The target was a secreted protein from Actinomycetes, or possibly one domain of it.

Target sequence: MRLLRPTLATAAALCALTTGVLVAQPTQPASAAASDCTGGARGFRDHPDNAEGDTDKPRDFSVGNVRFTLEKGAYVGQQIAFGKISGETRPGDNVWMDWRADGWDNTNAVSPWLQCGPFTVRSAGQSLTTPFKRTSTDPNYQFRVCGSLISDGVVRCSQWW

Starting minibinder sequence: MKLSRKEKRKLLKEIAKELVELAKEYAKEMGFNPNDLDDIFFIALSFAIEYYGSELTDDPIFMEVFYEYMKEHFGMTKEQFERLRREFDDFFR

Co-folded model of the target and the binder:
């Protein structure tokens, strides 16, 4: 972009125009396994059945006939978030939810973010949800839904919410 | 008004029973297993905060009575209780 054009050498702004800001960080998550958020880990709770989230999905994108949603809902008076993959899924498709919380207690929140997952589809057409976590009104406490399809292996994420 | 320790523990046991009954009803409505001790612990303690405030769950006498209730009715071990206390605190952070 602006970095490589002879008209200008500013490194600052343009990564900011797209989701590339999220992808352009030279970052791996600090933690990236299903065990990082299952069994009650790190303030997450497992869903024994896939709870239906609110109709209004904070984030919602599709790759072909496979849908990824960041869901919100309620659990014992608290707003919660979780990630979901649905639609024409295939064995080997993955879903996960990333969480980040700059300035929060480091015993649970890790820098630069925690990857809750991946969780892998085991049969055609299966929907999966991630474990859920309580949300916050703090703008630095954010979630995104991500996934990859077995067909191309490409990681895709929503914007942070 | 001052309650004896015995009177306080009796009242707290009645509160624990009520909270667990509410938790079972919530679990049925929301699709959780109303006999799963992990879920019932979590939901009941969440209702304790909602209806009585964190002062109840910060009271060590209440927590002891709640543990005794869960042990009697769900077979909760002390190790499960300590684990679930940590998970509960982590969820609300």
């Amino acid at each position: 972009m602006r970095l490589l054009r002879p008209t200008l050498a500013t490194a600052a702004a343009l990564c900011a125009l797209t989701t590339g800001v999220l992808v352009a960080q030279p970052t791996q998550p600090a933690s990236a396994a299903a065990s990082d958020c299952t069994g009650g880990a790190r303030g997450f709770r497992d869903h024994p059945d896939n709870a239906e989230g609110d109709t209004d999905k904070p984030r919602d994108f599709s790759v072909g006939n496979v849908r990824f949603t960041l869901e919100k809902g309620a659990y014992v008076g608290q707003q919660i978030a979780f990630g979901k993959i649905s639609g024409e899924t295939r064995p080997g498709d993955n879903v996960w939810m990333d969480w980040r919380a700059d300035g929060w207690d480091n015993t649970n929140a890790v820098s630069p973010w925690l990857q809750c997952g991946p969780f892998t589809v085991r049969s055609a057409g299966q929907s999966l949800t991630t474990p859920f976590k309580r949300t916050s009104t703090d703008p630095n406490y954010q979630f995104r839904v991500c996934g990859s399809l077995i067909s191309d292996g490409v990681v895709r994420c929503s914007q942070w919410w | 008004m001052k309650l004896s320790r015995k009177e306080k523990r009796k009242l707290l046991k009645e509160i624990a029973k009520e909270l667990v009954e509410l938790a079972k009803e919530y679990a049925k409505e929301m699709g959780f297993n109303p006999n799963d001790l992990d879920d019932i612990f979590f939901i009941a303690l969440s209702f304790a905060i909602e209806y009585y405030g964190s002062e109840l769950t910060d009271d060590p006498i209440f927590m002891e009575v709640f543990y005794e209730y869960m042990k009697e009715h769900f077979g909760m071990t002390k190790e499960q209780f300590e684990r679930l206390r940590r998970e509960f605190d982590d969820f609300f952070r």

All structures and effects on binding described here came from computation, and none was measured in an experiment.

## Trial 1: F42M+F91A

In the starting design, the first parent, binder Phe42 lay against target Arg45, and binder Phe91 nestled among target Arg45, Tyr75, Phe132 and Arg134. The predicted binding outlook for F42M+F91A was strongly negative. The variant could not be placed reliably on the target. Shrinking a well-surrounded ring to a methyl group probably left a gap, although the methionine may have contributed.

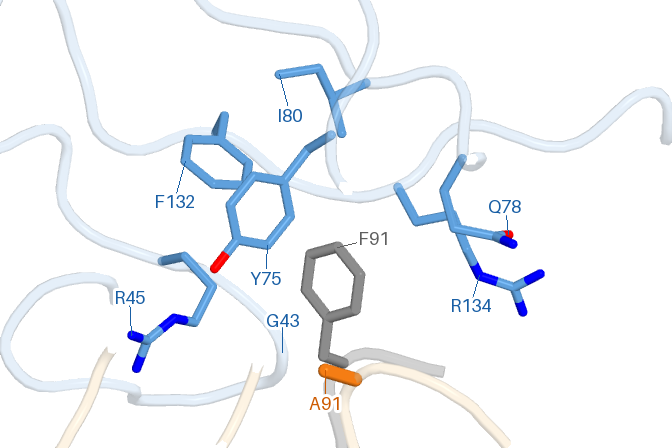
F91A laid onto the parent's pose near target Arg45, Tyr75, Phe132 and Arg134, with the old side chain gray, the new one orange and target residues blue. Here and below, any dashes link polar atoms that lie close in one sampled model; the text follows the consensus of the predictions, so the two can differ.

## Trial 2: F42D+I43E

These replacements put acids on binder helix 2, where Phe42 touched target Arg45 and Ile43 touched target Tyr75 and Val76. Once F42D+I43E was made, the modelled interaction was severely undermined. No dependable pose emerged. Burying a charge against tyrosine and valine means stripping away its water with little in return, so Glu43 was a plausible cause.

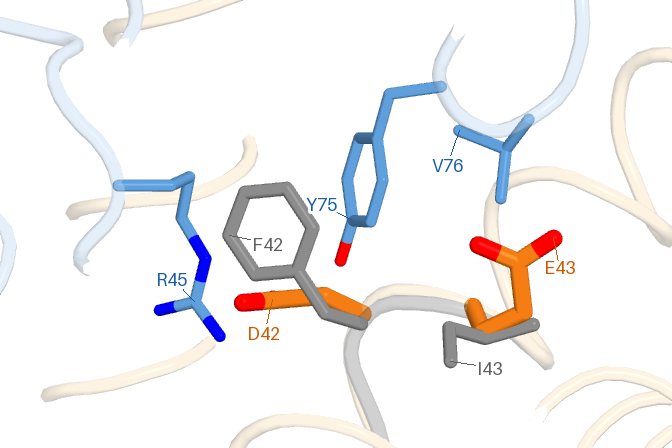
F42D+I43E laid onto the parent's pose, with target Arg45, Tyr75 and Val76.

## Trial 3: L37F+D38V

Earlier in binder helix 2, Leu37 had no lasting contact with the target, and Asp38 only grazed target Arg45. The computed outcome of L37F+D38V was a loss of binding. The new side chains were just as peripheral, but binder Glu87 lost its salt bridge to target Arg45. The cost may therefore have been indirect, arising from a shift in how the binder sat.

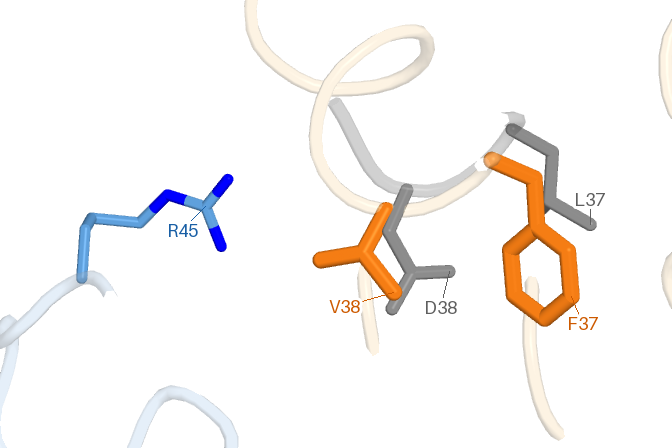
L37F+D38V with target Arg45.

## Trial 4: D39Y+S46I

Binder Asp39 formed a salt bridge with target Arg45, while binder Ser46, two turns along helix 2, rested on target Val76. Per the model, D39Y+S46I probably impaired recognition of the target. Ile46 reached both target Tyr75 and Val76, but Tyr39 merely brushed the surface around Arg45. Binder Asp38 took up a salt bridge to that arginine, and binder Phe91 added contact with target Gln78. These contacts did not readily explain the loss.

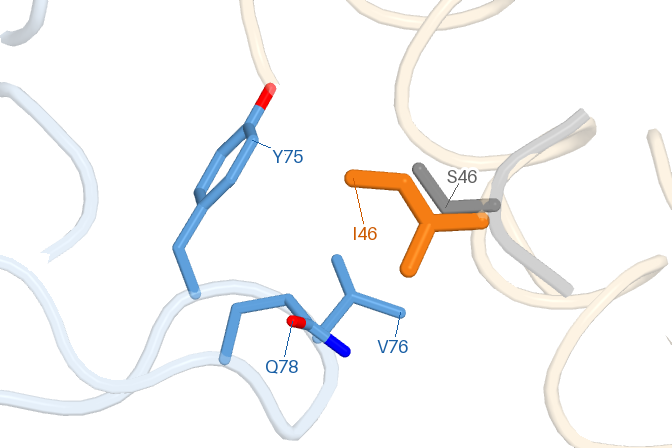
S46I with target Tyr75, Val76 and Gln78.

## Trial 5: D39P+F42W

Binder Asp39 and Phe42 both met target Arg45, one by charge and the other with its ring. Following D39P+F42W, the target was expected to be bound far worse than by the parent. The pose was too uncertain for contacts to be read. Proline might have distorted helix 2, or tryptophan might have crowded the arginine.

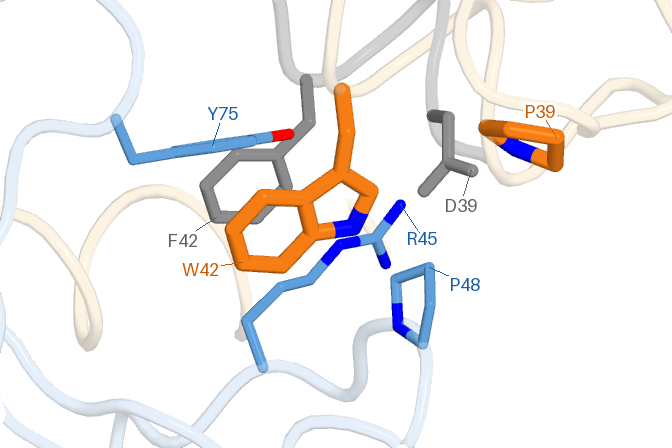
D39P+F42W with target Arg45, Pro48 and Tyr75.

## Trial 6: Y26H+D38N

Tyr26, on binder helix 1, leaned on target Val76 and hydrogen-bonded to its backbone, while binder Asp38 skimmed target Arg45. For Y26H+D38N, the computed binding outlook was sharply negative. No trustworthy placement was found. Histidine is shorter and more polar than tyrosine and may have covered the valine poorly, though its effect was not separated from that of Asn38.

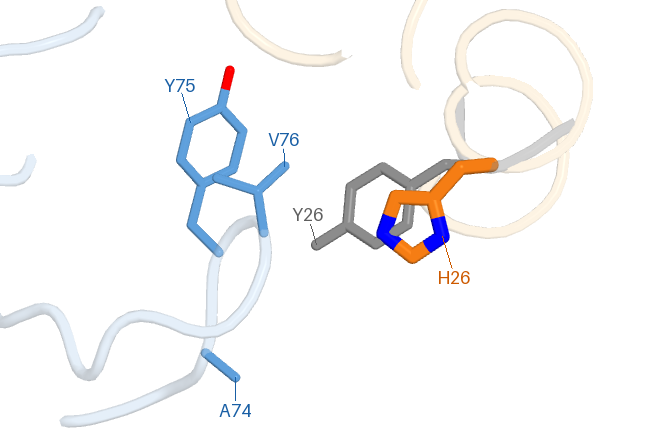
Y26H laid onto the parent's pose, with target Ala74, Tyr75 and Val76.

## Trial 7: D39R+I43V

This pair reversed the charge of binder Asp39, a partner of target Arg45, and shortened binder Ile43, which sat on target Tyr75 and Val76. With D39R+I43V in place, the predicted interaction was greatly weakened. The complex had no convincing arrangement. Repulsion between the two arginines was a reasonable suspect, perhaps compounded by looser packing at Val43.

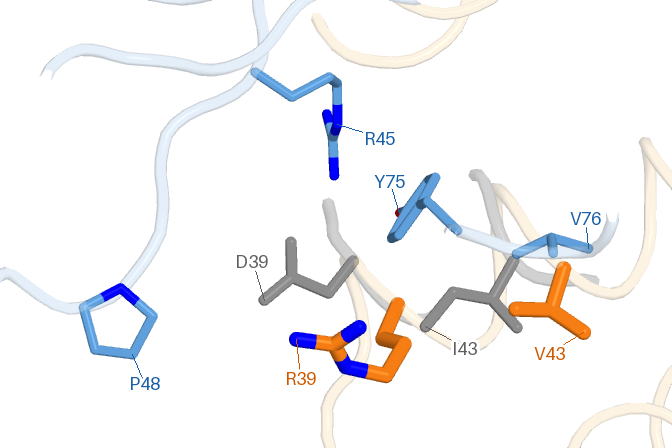
D39R+I43V with target Arg45, Pro48, Tyr75 and Val76.

## Trial 8: F32Y+R93Q

Phe32, in a binder loop, touched target Pro48 and Tyr75. The binder's last residue, Arg93, made only glancing contact with target residues including Trp104, Asn108 and Arg134. The predicted outcome of F32Y+R93Q was a gain in binding, and this variant replaced the starting design as the parent.

Tyr32 kept the ring contacts and added a hydrogen bond to target His47, while Gln93 settled against target Asn106. Either the added bond or the removal of a positive charge near target Arg134 could have helped. Binder Asp39 lost its salt bridge to target Arg45, which suggested that this pairing was dispensable.

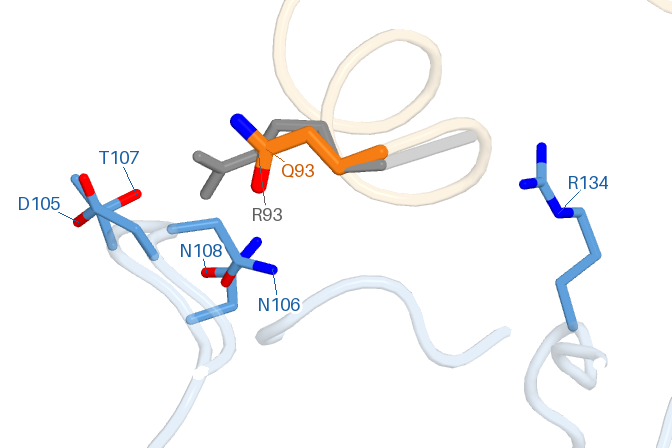
R93Q with target Asp105, Asn106, Thr107, Asn108 and Arg134.

## Trial 9: F47Y+E50L

On binder helix 2, Phe47 lay against target Val76, and Glu50 scarcely reached target Val76 and Gly77. According to the model, F47Y+E50L probably enhanced recognition, and both replacements were carried into a new parent.

Tyr47 and Leu50 each pressed against target Val76. Binder Tyr26 gave up its hydrogen bond to that residue's backbone but gained contact with target Tyr75, and binder Tyr32 now rested on target His47. Exchanging a carboxylate for leucine plausibly gave the valine a more complete nonpolar cover, although E50L was not tested alone.

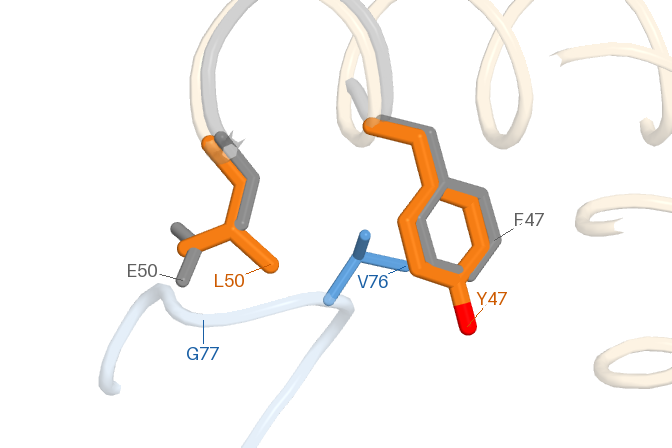
F47Y+E50L with target Val76 and Gly77.

## Trial 10: F42E+E87S

Binder Phe42 flanked target Arg45, while Glu87, on binder helix 5, formed a salt bridge with that arginine and touched target Gly40. After F42E+E87S, the target was expected to be bound about as well as by the parent, which was kept.

Glu42 lay along target Arg45, making a salt bridge and a backbone hydrogen bond with it. Ser87 stayed against target Gly40 and hydrogen-bonded to its backbone. The arginine had apparently traded one acidic partner for another. An acid was thus tolerable at position 42 in this setting, which added to the suspicion on Glu43 in trial 2.

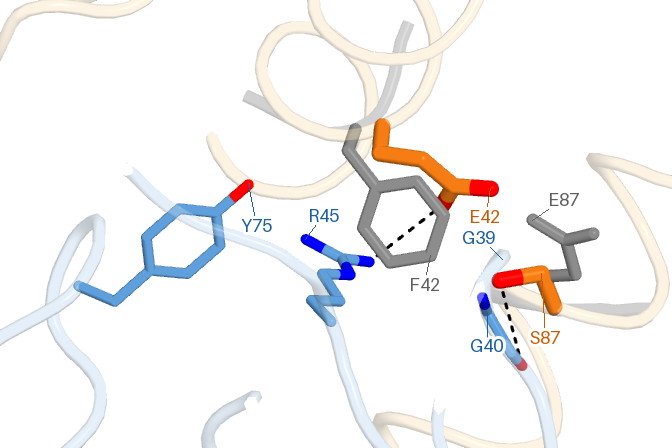
F42E+E87S with target Gly39, Gly40, Arg45 and Tyr75.

## Trial 11: E82R+Q93R

Glu82, on binder helix 5, had no consistent target contact, and in this parent binder Gln93 hydrogen-bonded to target Asn108. The modelled outcome of E82R+Q93R was no real change in binding, so the parent stayed. Arg93 made a backbone hydrogen bond with target Asn106 instead. Restoring the arginine at no evident cost hinted that Tyr32 had mattered more in trial 8, though the accompanying E82R left this uncertain.

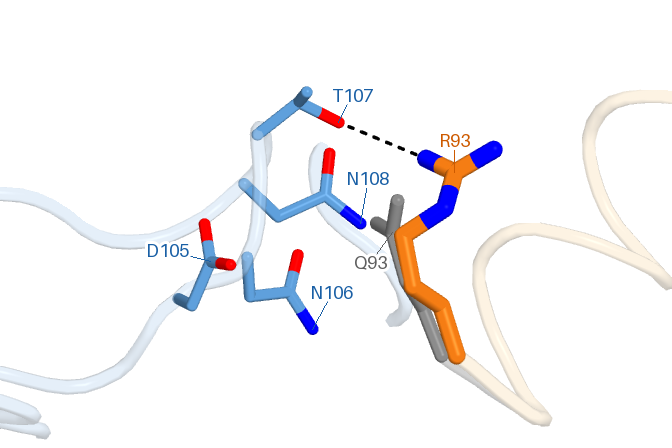
Q93R with target Asp105, Asn106, Thr107 and Asn108.

## Trial 12: F42W+F91Y

Two binder aromatics were enlarged: Phe42, beside target Arg45, and Phe91, set among target Arg45, Tyr75, Phe132 and Arg134. Per the model, F42W+F91Y probably impaired recognition severely.

Trp42 still touched target Arg45. Tyr91 kept target Phe132 and Arg134, made a backbone hydrogen bond with the latter and reached Gly43, but lost Arg45 and Tyr75. Binder Glu87 also lost its salt bridge. New hydrogen bonds linking binder Tyr32 and Asp38 to target His47 and Arg45, respectively, did not compensate. Added bulk at either position may have disturbed the fit around Arg45.

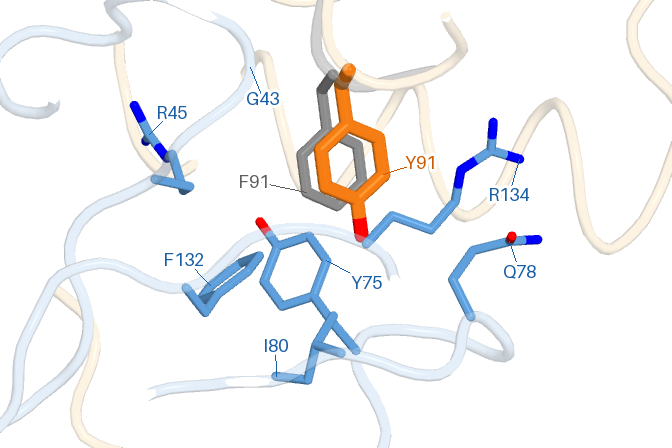
F91Y with target Gly43, Arg45, Tyr75, Phe132 and Arg134.

## Trial 13: D38M+F91V

Binder Asp38 lay at the fringe of target Arg45, whereas binder Phe91 occupied the site between target Arg45, Tyr75, Phe132 and Arg134. Following D38M+F91V, the target was predicted to be held far more weakly than by the parent. No reliable pose resulted. A short, branched valine probably could not fill the ring's space. Alanine, tyrosine and valine at position 91 had all accompanied large losses, though always alongside another replacement.

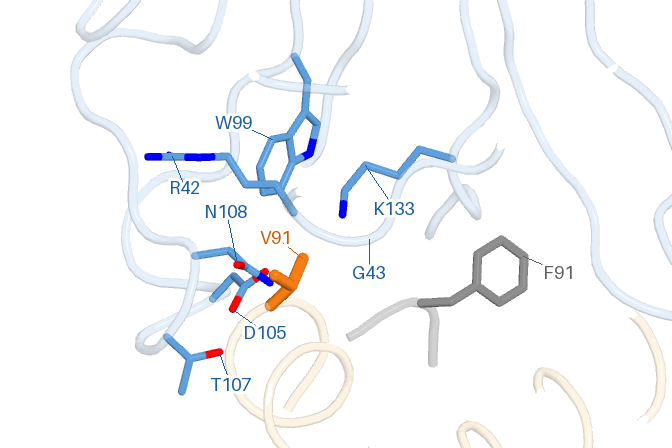
F91V laid onto the parent's pose, with target residues including Arg42, Gly43, Trp99 and Lys133.

## Trial 14: F42W+I43R

In the parent, binder Phe42 contacted target Arg45, and binder Ile43 contacted target Tyr75. The modelled binding outlook for F42W+I43R was very poor, and the variant's placement was uncertain. As in trial 2, a charge at position 43 may have spoiled a nonpolar contact. Tryptophan at 42 was also suspect, since every variant carrying it fared much worse.

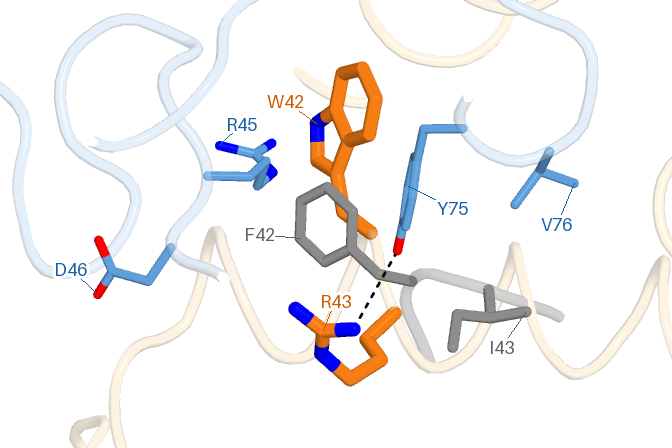
F42W+I43R with target Arg45, Asp46, Tyr75 and Val76.

## Trial 15: Y47F+E87I

Binder Tyr47 sat on target Val76, and binder Glu87 touched target Gly40 while pairing with target Arg45. Once Y47F+E87I was made, the predicted interaction was undermined, and the parent was retained.

Phe47 and Ile87 preserved the packing, and binder Tyr26 and Tyr32 regained hydrogen bonds to target Val76 and His47, although Tyr32 no longer rested on the histidine. Isoleucine could not form the salt bridge, and unlike in trial 10, no other acid stepped in. That seemed the likelier cause, without ruling out the loss of the Tyr47 hydroxyl.

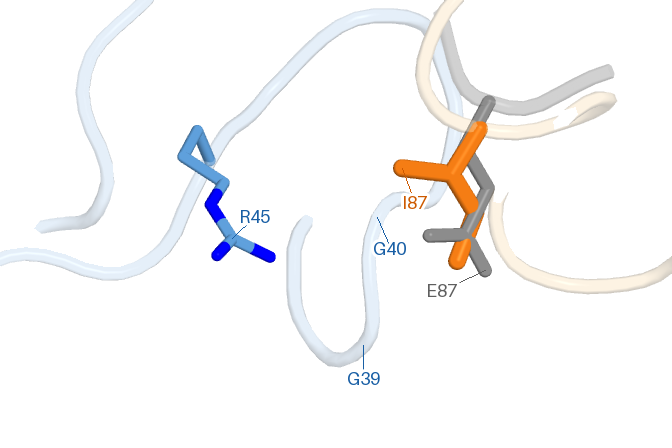
E87I with target Gly39, Gly40 and Arg45.

## The final design

The best design was that of trial 9, which carried F32Y+F47Y+E50L+R93Q and was predicted to bind far better than the start, with a confidently modelled interface.

Final sequence: MKLSRKEKRKLLKEIAKELVELAKEYAKEMGYNPNDLDDIFFIALSYAILYYGSELTDDPIFMEVFYEYMKEHFGMTKEQFERLRREFDDFFQ

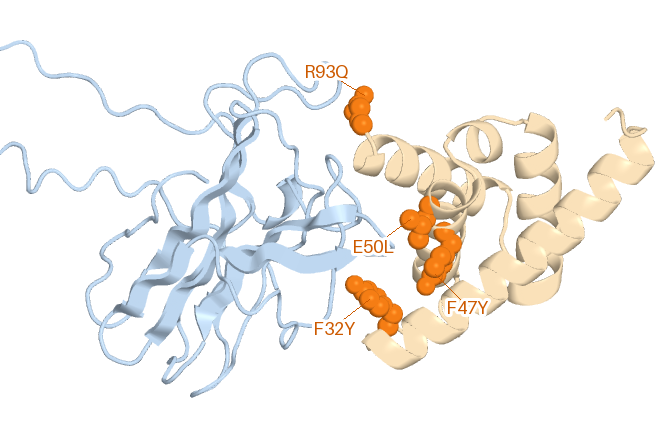
The whole final complex, with the target pale blue, the binder pale orange and the side chains that differ from the start as orange spheres.

The predictions favored a largely nonpolar cover over target Tyr75 and Val76, built from binder Tyr26, Ile43, Tyr47 and Leu50 together with the small Ser46. Tyrosine at binder position 32 extended this cover to target His47 and Pro48. Phenylalanine suited position 91, and binder Phe92 beside it engaged target Gln78 and Arg134. Position 93 appeared to accept glutamine or arginine.

Target Arg45 was best served by a well-placed acid, either binder Glu87 with Phe42 alongside or Glu42 combined with Ser87. With the caution that all replacements came in pairs, the predictions argued against removing that acid without a substitute, charging position 43, or exchanging Phe91 for something smaller or more polar. They also disfavored designs with histidine at 26, tryptophan at 42, or proline, arginine or tyrosine at 39.